Nanobody substitutions against D-ribose pyranase

Target, D-ribose pyranase: MKKRGILNAQLSAYIAALGHMDTFMIGDAGMPIPEGVPVVDLALCGGVPTFIQTMDAVLEEAEVEFYTLAEEIHEKNPRLLAYIQEKLPGIGHEFIPHTELKRMSANVRFAIRTGEFTPYPNIILRAGVAFPA

Starting nanobody, numbered sequentially along the chain: QVQLVESGGGSVQPGESLRLSCQASGRSVSNIYAAWYRQAPGKQRELVARITTDDKPHYGDSAWGRFTISRDNTRNTVYLQMTSLNVEDTAVYYCNGVYDSDDDPDIVKSYWGRGTQVTVSS

In silico complex, binder last:
């Protein structure tokens, strides 16, 4: 049994397989996942797991260098935006319309579906290099 | 139904330029999220450039400053203008197009071309 970190075997395998510049997505309970994108479906029920719980667990084990969010998050989910900015300070990022984010998601290596019910929590992350400073 | 056909690949010397074309049929490129990817032997496929449906470009690190992605709605074509080519740019280049599904606009469909070879050698 793992002592800490991600216990889900499928999610652990996808994170371990990430190469530099690979992308993946963490999304809400209702986010459509494009055909051909592998899905790690963690959603148990509404609000379980939250986006924040999932993001915290993923960032414990994955190095990220860039993220993309929907522009709509600024107005519709400012609390979650503040969390993301505090968690990932100083890395490159962009905001695009949600409709374009949905299209961009067709090319991620895998997607993680959470139980998150608040609006626009979908994030596309680009894997970085895990070298010590 | 939807088909993407790349052309314009070939062999060039370092420092030269090449323009790749991706001709779409079955749907208009005006509604496409388009991208160029490349894959060298033994390497993972990597993003070179993408362009949103409202013409906002983004470039991968290897392409920044040298390549330009553009759309021509009249010719139903997406272009990749490549300049200052070097040996590291040798790869098969693939056109990717992503459209909203006709049945459910929350669902997207992704289409790929067969690729065009670009070879940069002395």
């Amino acid at each position: 049994m793992k002592k800490r970190g991600i216990l889900n075997a499928q999610l652990s395998a996808y994170i371990a397989a990430l190469g530099h510049m690979d992308t993946f997505m963490i999304g809400d309970a209702g986010m459509p996942i494009p055909e051909g994108v592998p899905v790690v479906d963690l959603a148990l029920c509404g609000g379980v797991p939250t986006f924040i719980q999932t993001m915290d667990a993923v960032l414990e084990e994955a190095e990220v260098e860039f993220y993309t969010l929907a522009e709509e998050i600024h107005e519709k989910n400012p609390r979650l935006l503040a969390y993301i900015q505090e968690k990932l300070p100083g890395i490159g990022h962009e905001f695009i319309p949600h409709t374009e984010l949905k299209r961009m998601s067709a090319n991620v290596r895998f997607a993680i579906r959470t139980g998150e019910f608040t609006p626009y929590p979908n994030i596309i992350l680009r894997a970085g290099v895990a070298f010590p400073a | 139904q939807v088909q993407l056909v790349e052309s314009g690949g070939g062999s060039v010397q370092p420092g030269e330029s090449l323009r790749l074309s991706c001709q779409a049929s079955g749907r208009s490129v005006s509604n496409i999220y388009a991208a160029w990817y490349r894959q060298a032997p033994g390497k993972q496929r990597e993003l070179v450039a993408r362009i949103t449906t409202d013409d906002k470009p983004h470039y991968g690190d290897s392409a920044w400053g040298r390549f330009t992605i553009s759309r021509d709605n009249t010719r139903n074509t997406v272009y990749l203008q490549m300049t200052s080519l070097n040996v590291e740019d040798t790869a098969v280049y693939y056109c990717n197009g992503v459209y909203d599904s006709d049945d459910d606009p929350d669902i997207v469909k992704s289409y790929w071309g067969r690729g065009t070879q670009v070879t940069v050698s002395s």

All structures here are computed, and each outcome comes from comparing predicted interfaces, not from measurement.

Step 1. What does Tyr33Ala, in the binder's CDR1, do to the starting design, our first baseline?

Result: A large predicted loss. Tyr33 lies against the target's helical residues Arg103 and Met104, and with alanine the model cannot place the binder reliably. A methyl group probably covers too little of the surface that the aromatic ring spans. The baseline stays.

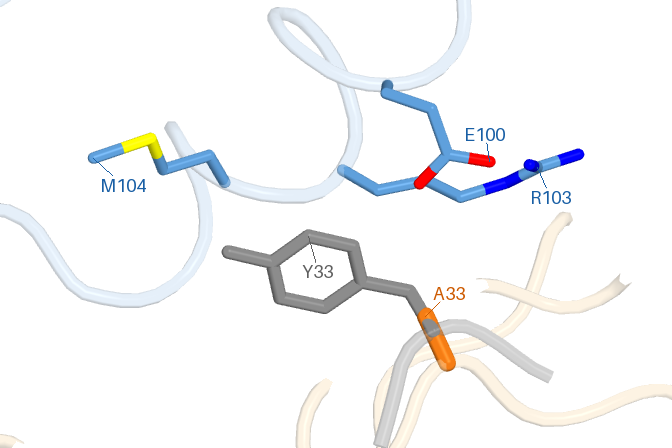
Tyr33Ala near target Glu100, Arg103 and Met104, with the old side chain gray, the new one orange and target residues blue. Dashes in these pictures mark polar contacts in a single prediction; the text goes by what most predictions agree on, which may be fewer bonds.

Step 2. How does Val108Glu, in CDR3, fare?

Result: It scores below the baseline and is dropped. Val108 rests against target Pro34, Lys102 and Arg103, while the glutamate variant has no dependable placement. Nearby positive charges might seem to invite an acid, but this spot may depend more on nonpolar contact with the proline ring and the carbon stems of the basic residues.

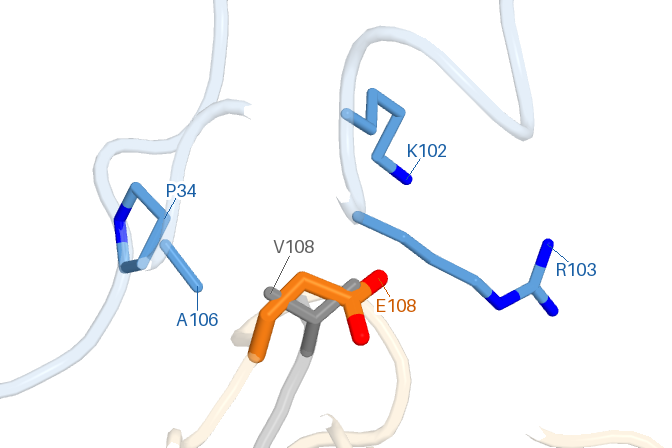
Val108Glu with target Pro34, Lys102, Arg103 and Ala106.

Step 3. What follows from Asp100Trp, also in CDR3?

Result: Predicted affinity decreases sharply. The binder's Asp100 forms salt bridges with target Lys102 and Arg103; with tryptophan, the docking becomes uncertain. Lost charge pairing and added bulk could both contribute. Aspartate stays.

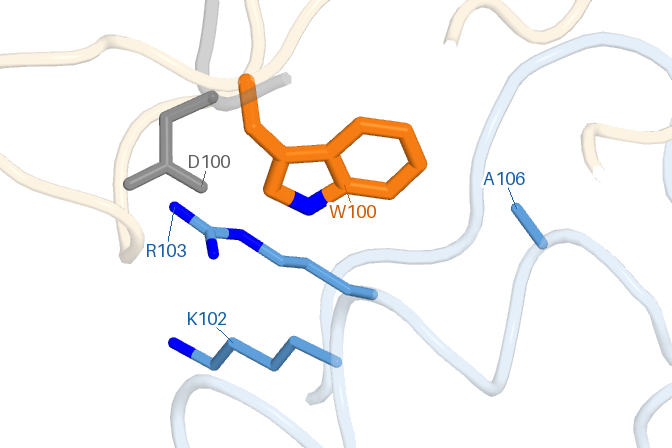
Asp100Trp with target Lys102, Arg103 and Ala106.

Step 4. What about Tyr33Lys + His58Tyr, in CDR1 and CDR2?

Result: The pair scores far below the baseline and is discarded. Tyr33 covers target Arg103 and Met104, whereas His58 only grazes target Phe66, Glu94 and Arg126. The variant's position is unresolved. Lysine removes the ring and could repel the target's Arg103, but the substitutions' separate effects are unknown.

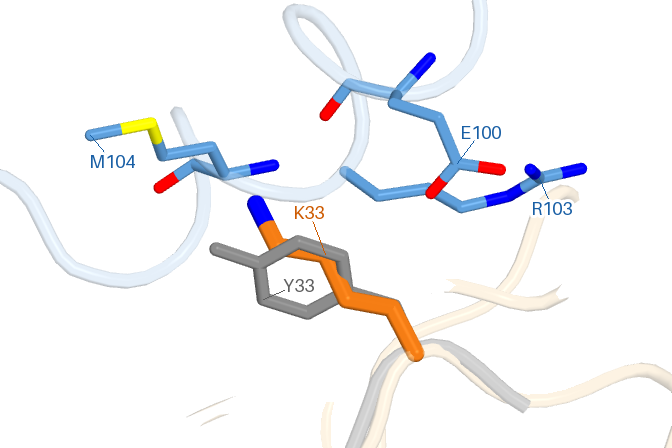
Tyr33Lys, laid onto the earlier design's pose, with target Glu100, Arg103 and Met104.

Step 5. How does the design respond to Asn96Lys, at the base of CDR3?

Result: The substitution is predicted to impair binding greatly. The binder's Asn96 hydrogen-bonds to target Asn107, and the lysine variant yields no trustworthy complex. A long, charged side chain probably cannot reproduce the close pairing of short amides. Asparagine is retained.

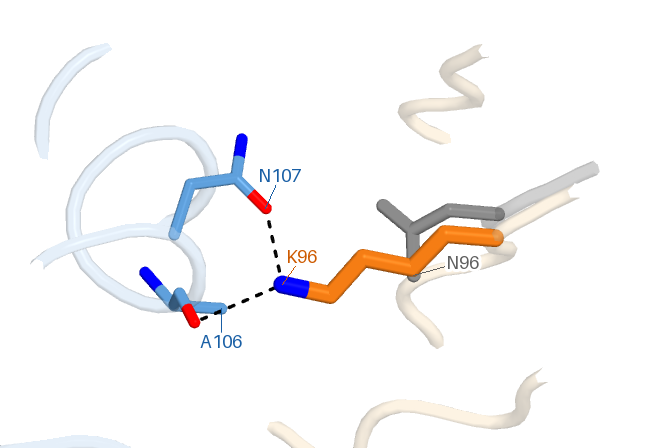
Asn96Lys with target Ala106 and Asn107.

Step 6. What happens with Thr53Tyr + His58Asn, both in CDR2?

Result: A large predicted loss, so neither is kept. Thr53 hydrogen-bonds to target Glu100 and nestles against both it and Arg103; His58 makes only marginal contact. The model cannot settle on a position for the variant. Tyrosine may be too large for the threonine's place, though this step cannot separate that from the change at 58.

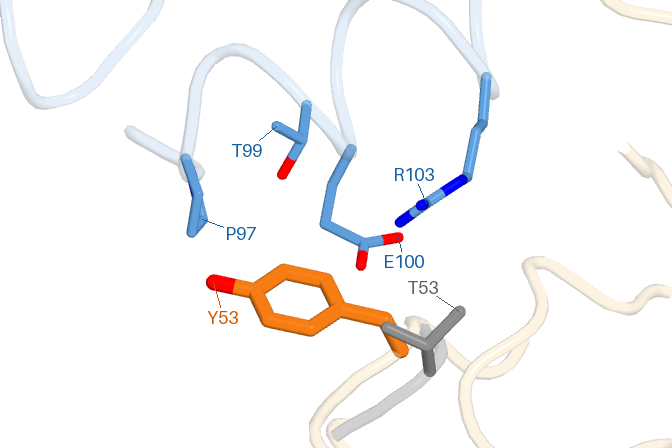
Thr53Tyr, laid onto the earlier design's pose, with target Pro97, Thr99, Glu100 and Arg103.

Step 7. What is the effect of Pro105Phe, in CDR3?

Result: Predicted affinity decreases steeply, and proline stays. The binder's Pro105 hydrogen-bonds to target Lys102 through its backbone, and the phenylalanine variant cannot be placed with confidence. The contacts do not explain this, since phenylalanine has the same backbone carbonyl. Proline's rigidity may help shape the loop.

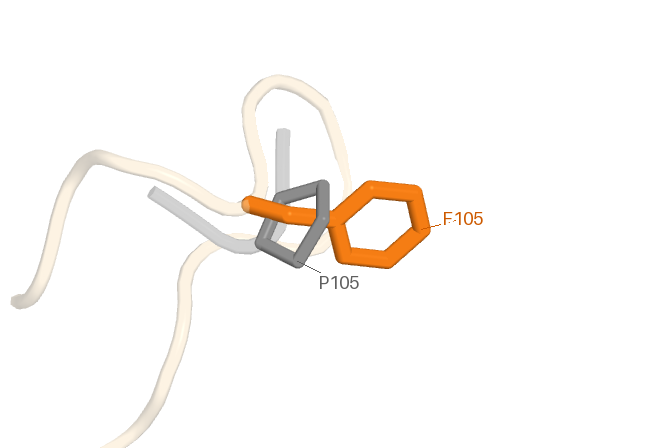
Pro105Phe, with no target residue close enough to be drawn.

Step 8. Where does Asn96Asp + Val98Glu, in CDR3, leave the design?

Result: It scores far below the baseline, which stands. Asn96 hydrogen-bonds to target Asn107, and Val98 sits against target Arg103 and Ala106; no reliable arrangement emerges for the variant. Aspartate lacks the amide's hydrogen-bond donor, and glutamate puts charge into a nonpolar contact. Either or both could be responsible.

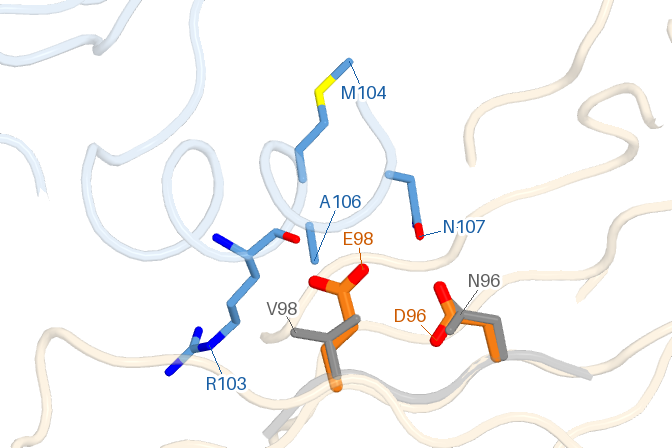
Asn96Asp + Val98Glu, laid onto the earlier design's pose, with target Arg103, Met104, Ala106 and Asn107.

Step 9. How does Tyr33Pro + Thr53Asn, in CDR1 and CDR2, compare?

Result: This pair is predicted to impair binding severely and is set aside. The original residues both touch target Arg103, with Tyr33 also meeting Met104 and Thr53 bonding to Glu100. The variant's docking is uncertain. Proline removes the aromatic surface and constrains the backbone, while asparagine changes the hydrogen-bond geometry; neither is tested alone.

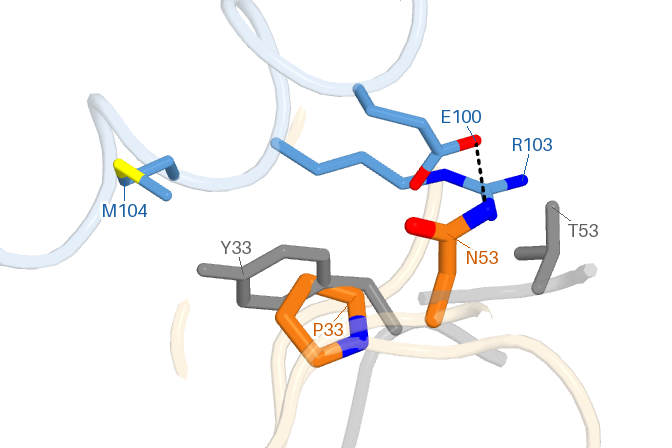
Tyr33Pro + Thr53Asn with target Glu100, Arg103 and Met104.

Step 10. What does Ile107Gln, in CDR3, bring?

Result: A large predicted gain. The binder's Ile107 only brushes target Pro32, whereas glutamine hydrogen-bonds to the backbone of target Ile33 in the same loop. An amide can pair with exposed backbone groups as a hydrocarbon side chain cannot, which probably anchors this part of CDR3. This variant becomes the baseline.

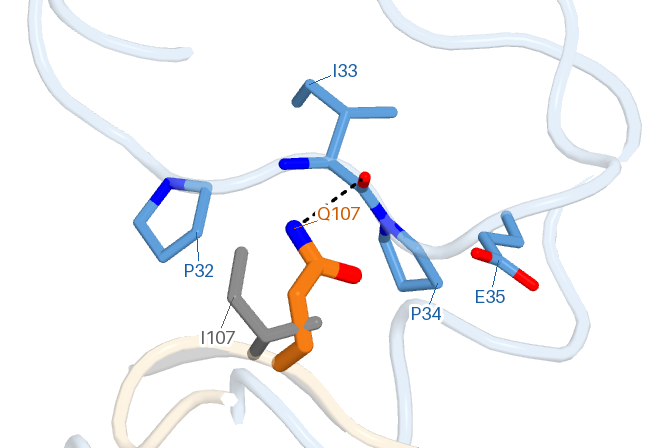
Ile107Gln with target Pro32, Ile33, Pro34 and Glu35.

Step 11. With Gln107 in place, what does Arg50Asn + Val98Thr, in CDR2 and CDR3, do?

Result: The pair scores far below the new baseline and is not adopted. Arg50 forms a salt bridge with target Glu94, and Val98 contacts target Arg103 and Ala106. The variant has no dependable placement. Asparagine lacks arginine's charge and reach, while threonine keeps valine's shape but adds polarity. Their shares of the loss are unknown.

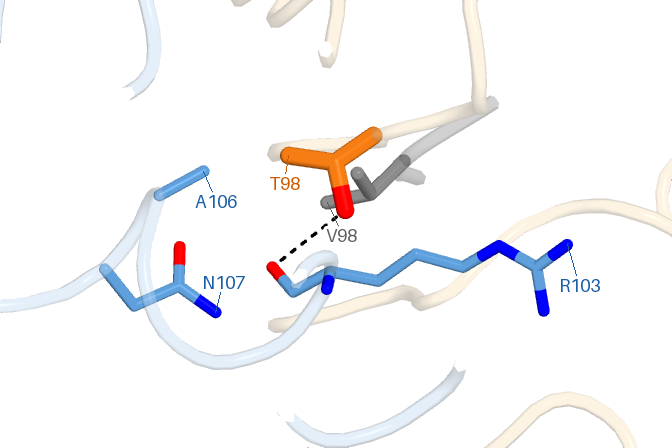
Val98Thr with target Arg103, Ala106 and Asn107.

Step 12. What does Thr53Tyr do by itself?

Result: Predicted affinity decreases sharply. In this baseline, Thr53 fits against target Glu100 and Arg103 and hydrogen-bonds to both, also using its backbone for Glu100. Tyrosine leaves the complex unresolved, so it is enough for a large predicted loss without the His58Asn of step 6. Its hydroxyl sits at the end of a bulky ring, probably too far out for this close fit. Threonine stays.

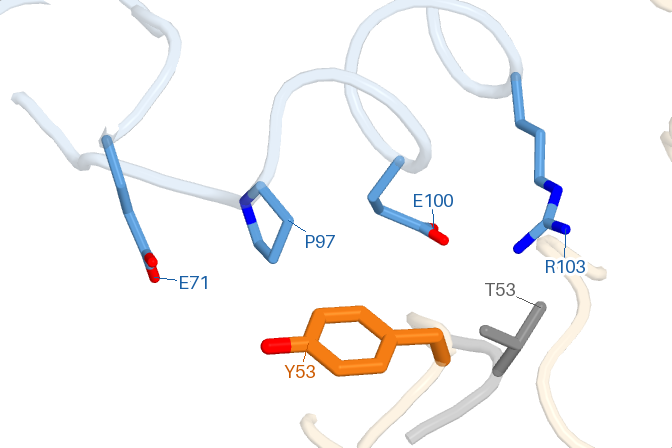
Thr53Tyr with target Glu71, Pro97, Glu100 and Arg103.

Step 13. How does Val108Gln, in CDR3, turn out?

Result: A large predicted loss, so valine remains. Val108 lies against target Pro34 and Arg103; glutamine keeps Arg103 and reaches Lys102 but leaves Pro34. Elsewhere, the binder's Ser110 gains a hydrogen bond to target Asn107 while its Tyr37 loses one, and its Asp61 approaches the like-charged target Glu65. Together with step 2, this suggests that position 108 suits a compact nonpolar side chain better than a longer polar one, charged or not.

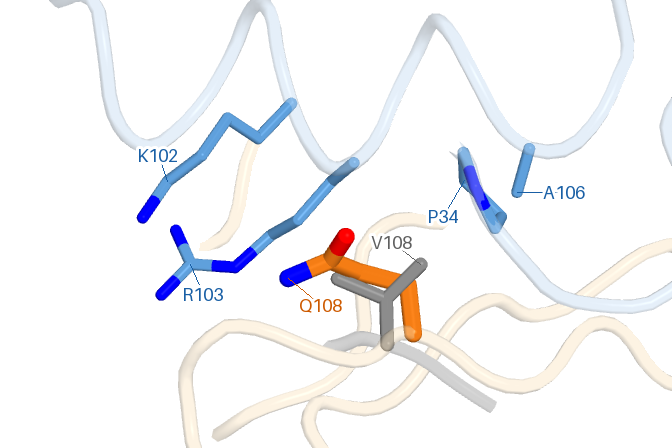
Val108Gln with target Pro34, Lys102, Arg103 and Ala106.

Step 14. What comes of Ser110Asn, near the end of CDR3?

Result: Predicted affinity increases. Serine hardly reaches target Ala106 and Asn107. Asparagine rests on Ala106 and hydrogen-bonds to its backbone and to Asn107, so the longer amide appears to close a gap. The binder also gains hydrogen bonds from His58 to target Arg126 and from the Pro105 backbone to target Lys102, although its Asp61 again nears target Glu65. Asn110 joins Gln107 in the baseline.

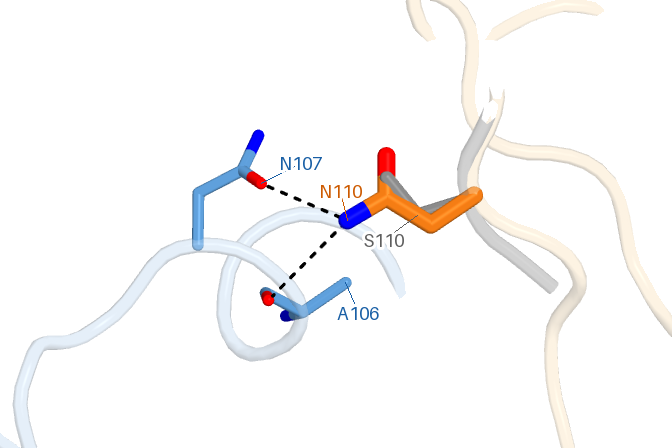
Ser110Asn with target Ala106 and Asn107.

Step 15. What does Arg50Gln, in CDR2, change?

Result: It is predicted to impair binding greatly. The salt bridge to target Glu94 disappears, and glutamine merely skims target Met104. The binder's Asp61 now touches target Met21 and its Glu46 no longer does, while Tyr37 and Gln107 lose their hydrogen bonds to target Asn107 and Ile33. Arginine's charge and length seem to help hold the wider interface in register, consistent with step 11. The baseline is unchanged.

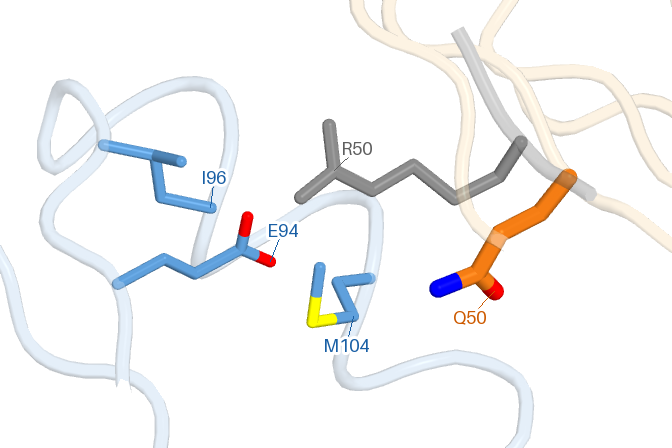
Arg50Gln with target Glu94, Ile96 and Met104.

Step 16. How does Ile32Met + Asp54Thr, in CDR1 and CDR2, perform?

Result: It scores above the baseline, and both substitutions are carried forward. Neither isoleucine nor methionine at binder position 32 keeps steady contact with the target. Asp54 places a negative charge near target Glu100, whereas neutral threonine only grazes that residue. The binder's Tyr33 now also lies against Glu100, and its Gln107 against target Pro34. Relief of repulsion is a plausible explanation, but neither substitution is tested alone.

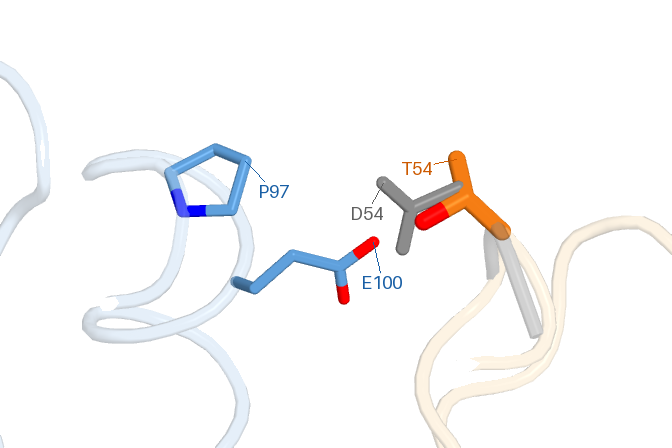
Asp54Thr with target Pro97 and Glu100.

The best design overall carries Ile32Met + Asp54Thr + Ile107Gln + Ser110Asn. It scores far above the starting design, and its interface is predicted with confidence.

Final sequence: QVQLVESGGGSVQPGESLRLSCQASGRSVSNMYAAWYRQAPGKQRELVARITTTDKPHYGDSAWGRFTISRDNTRNTVYLQMTSLNVEDTAVYYCNGVYDSDDDPDQVKNYWGRGTQVTVSS

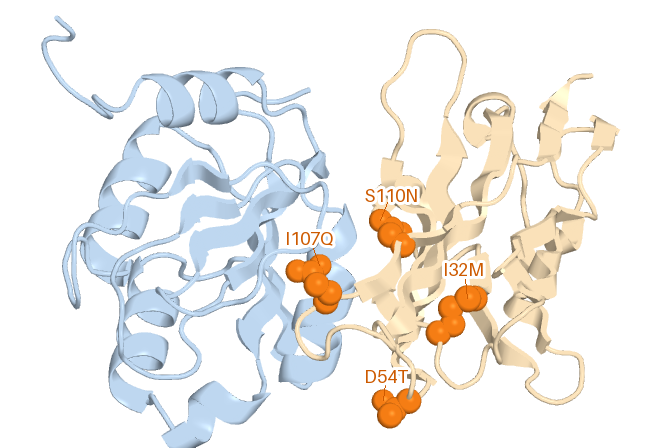
The final complex, with the target pale blue, the binder pale orange and side chains that differ from the start as orange spheres.

The predictions favor a binder that fits closely along the target's helical stretch from Glu100 to Asn107. On the binder, that means an aromatic ring at 33 over target Arg103 and Met104, a small hydroxyl-bearing residue at 53 beside target Glu100, and an acid at 100 paired with target Arg103. Compact nonpolar residues suit binder position 108 and probably 98, though 98 is only changed in pairs. Short neutral amides at binder positions 96 and 110 meet target Asn107, as does the framework's Tyr37.

Beyond that stretch, the predictions favor arginine at binder position 50 for target Glu94, glutamine at 107 for the backbone of the target's Ile33 to Glu35 loop, and proline at 105. They disfavor bulky rings at binder positions 53, 100 and 105, lysine at 96, long polar residues at 108, and removal of the ring at 33 or the charge at 50. An acid at 54, facing target Glu100, is probably also best avoided. The predicted gains come where the binder's contact is marginal or like charges meet, while its established contacts tolerate none of the replacements tried.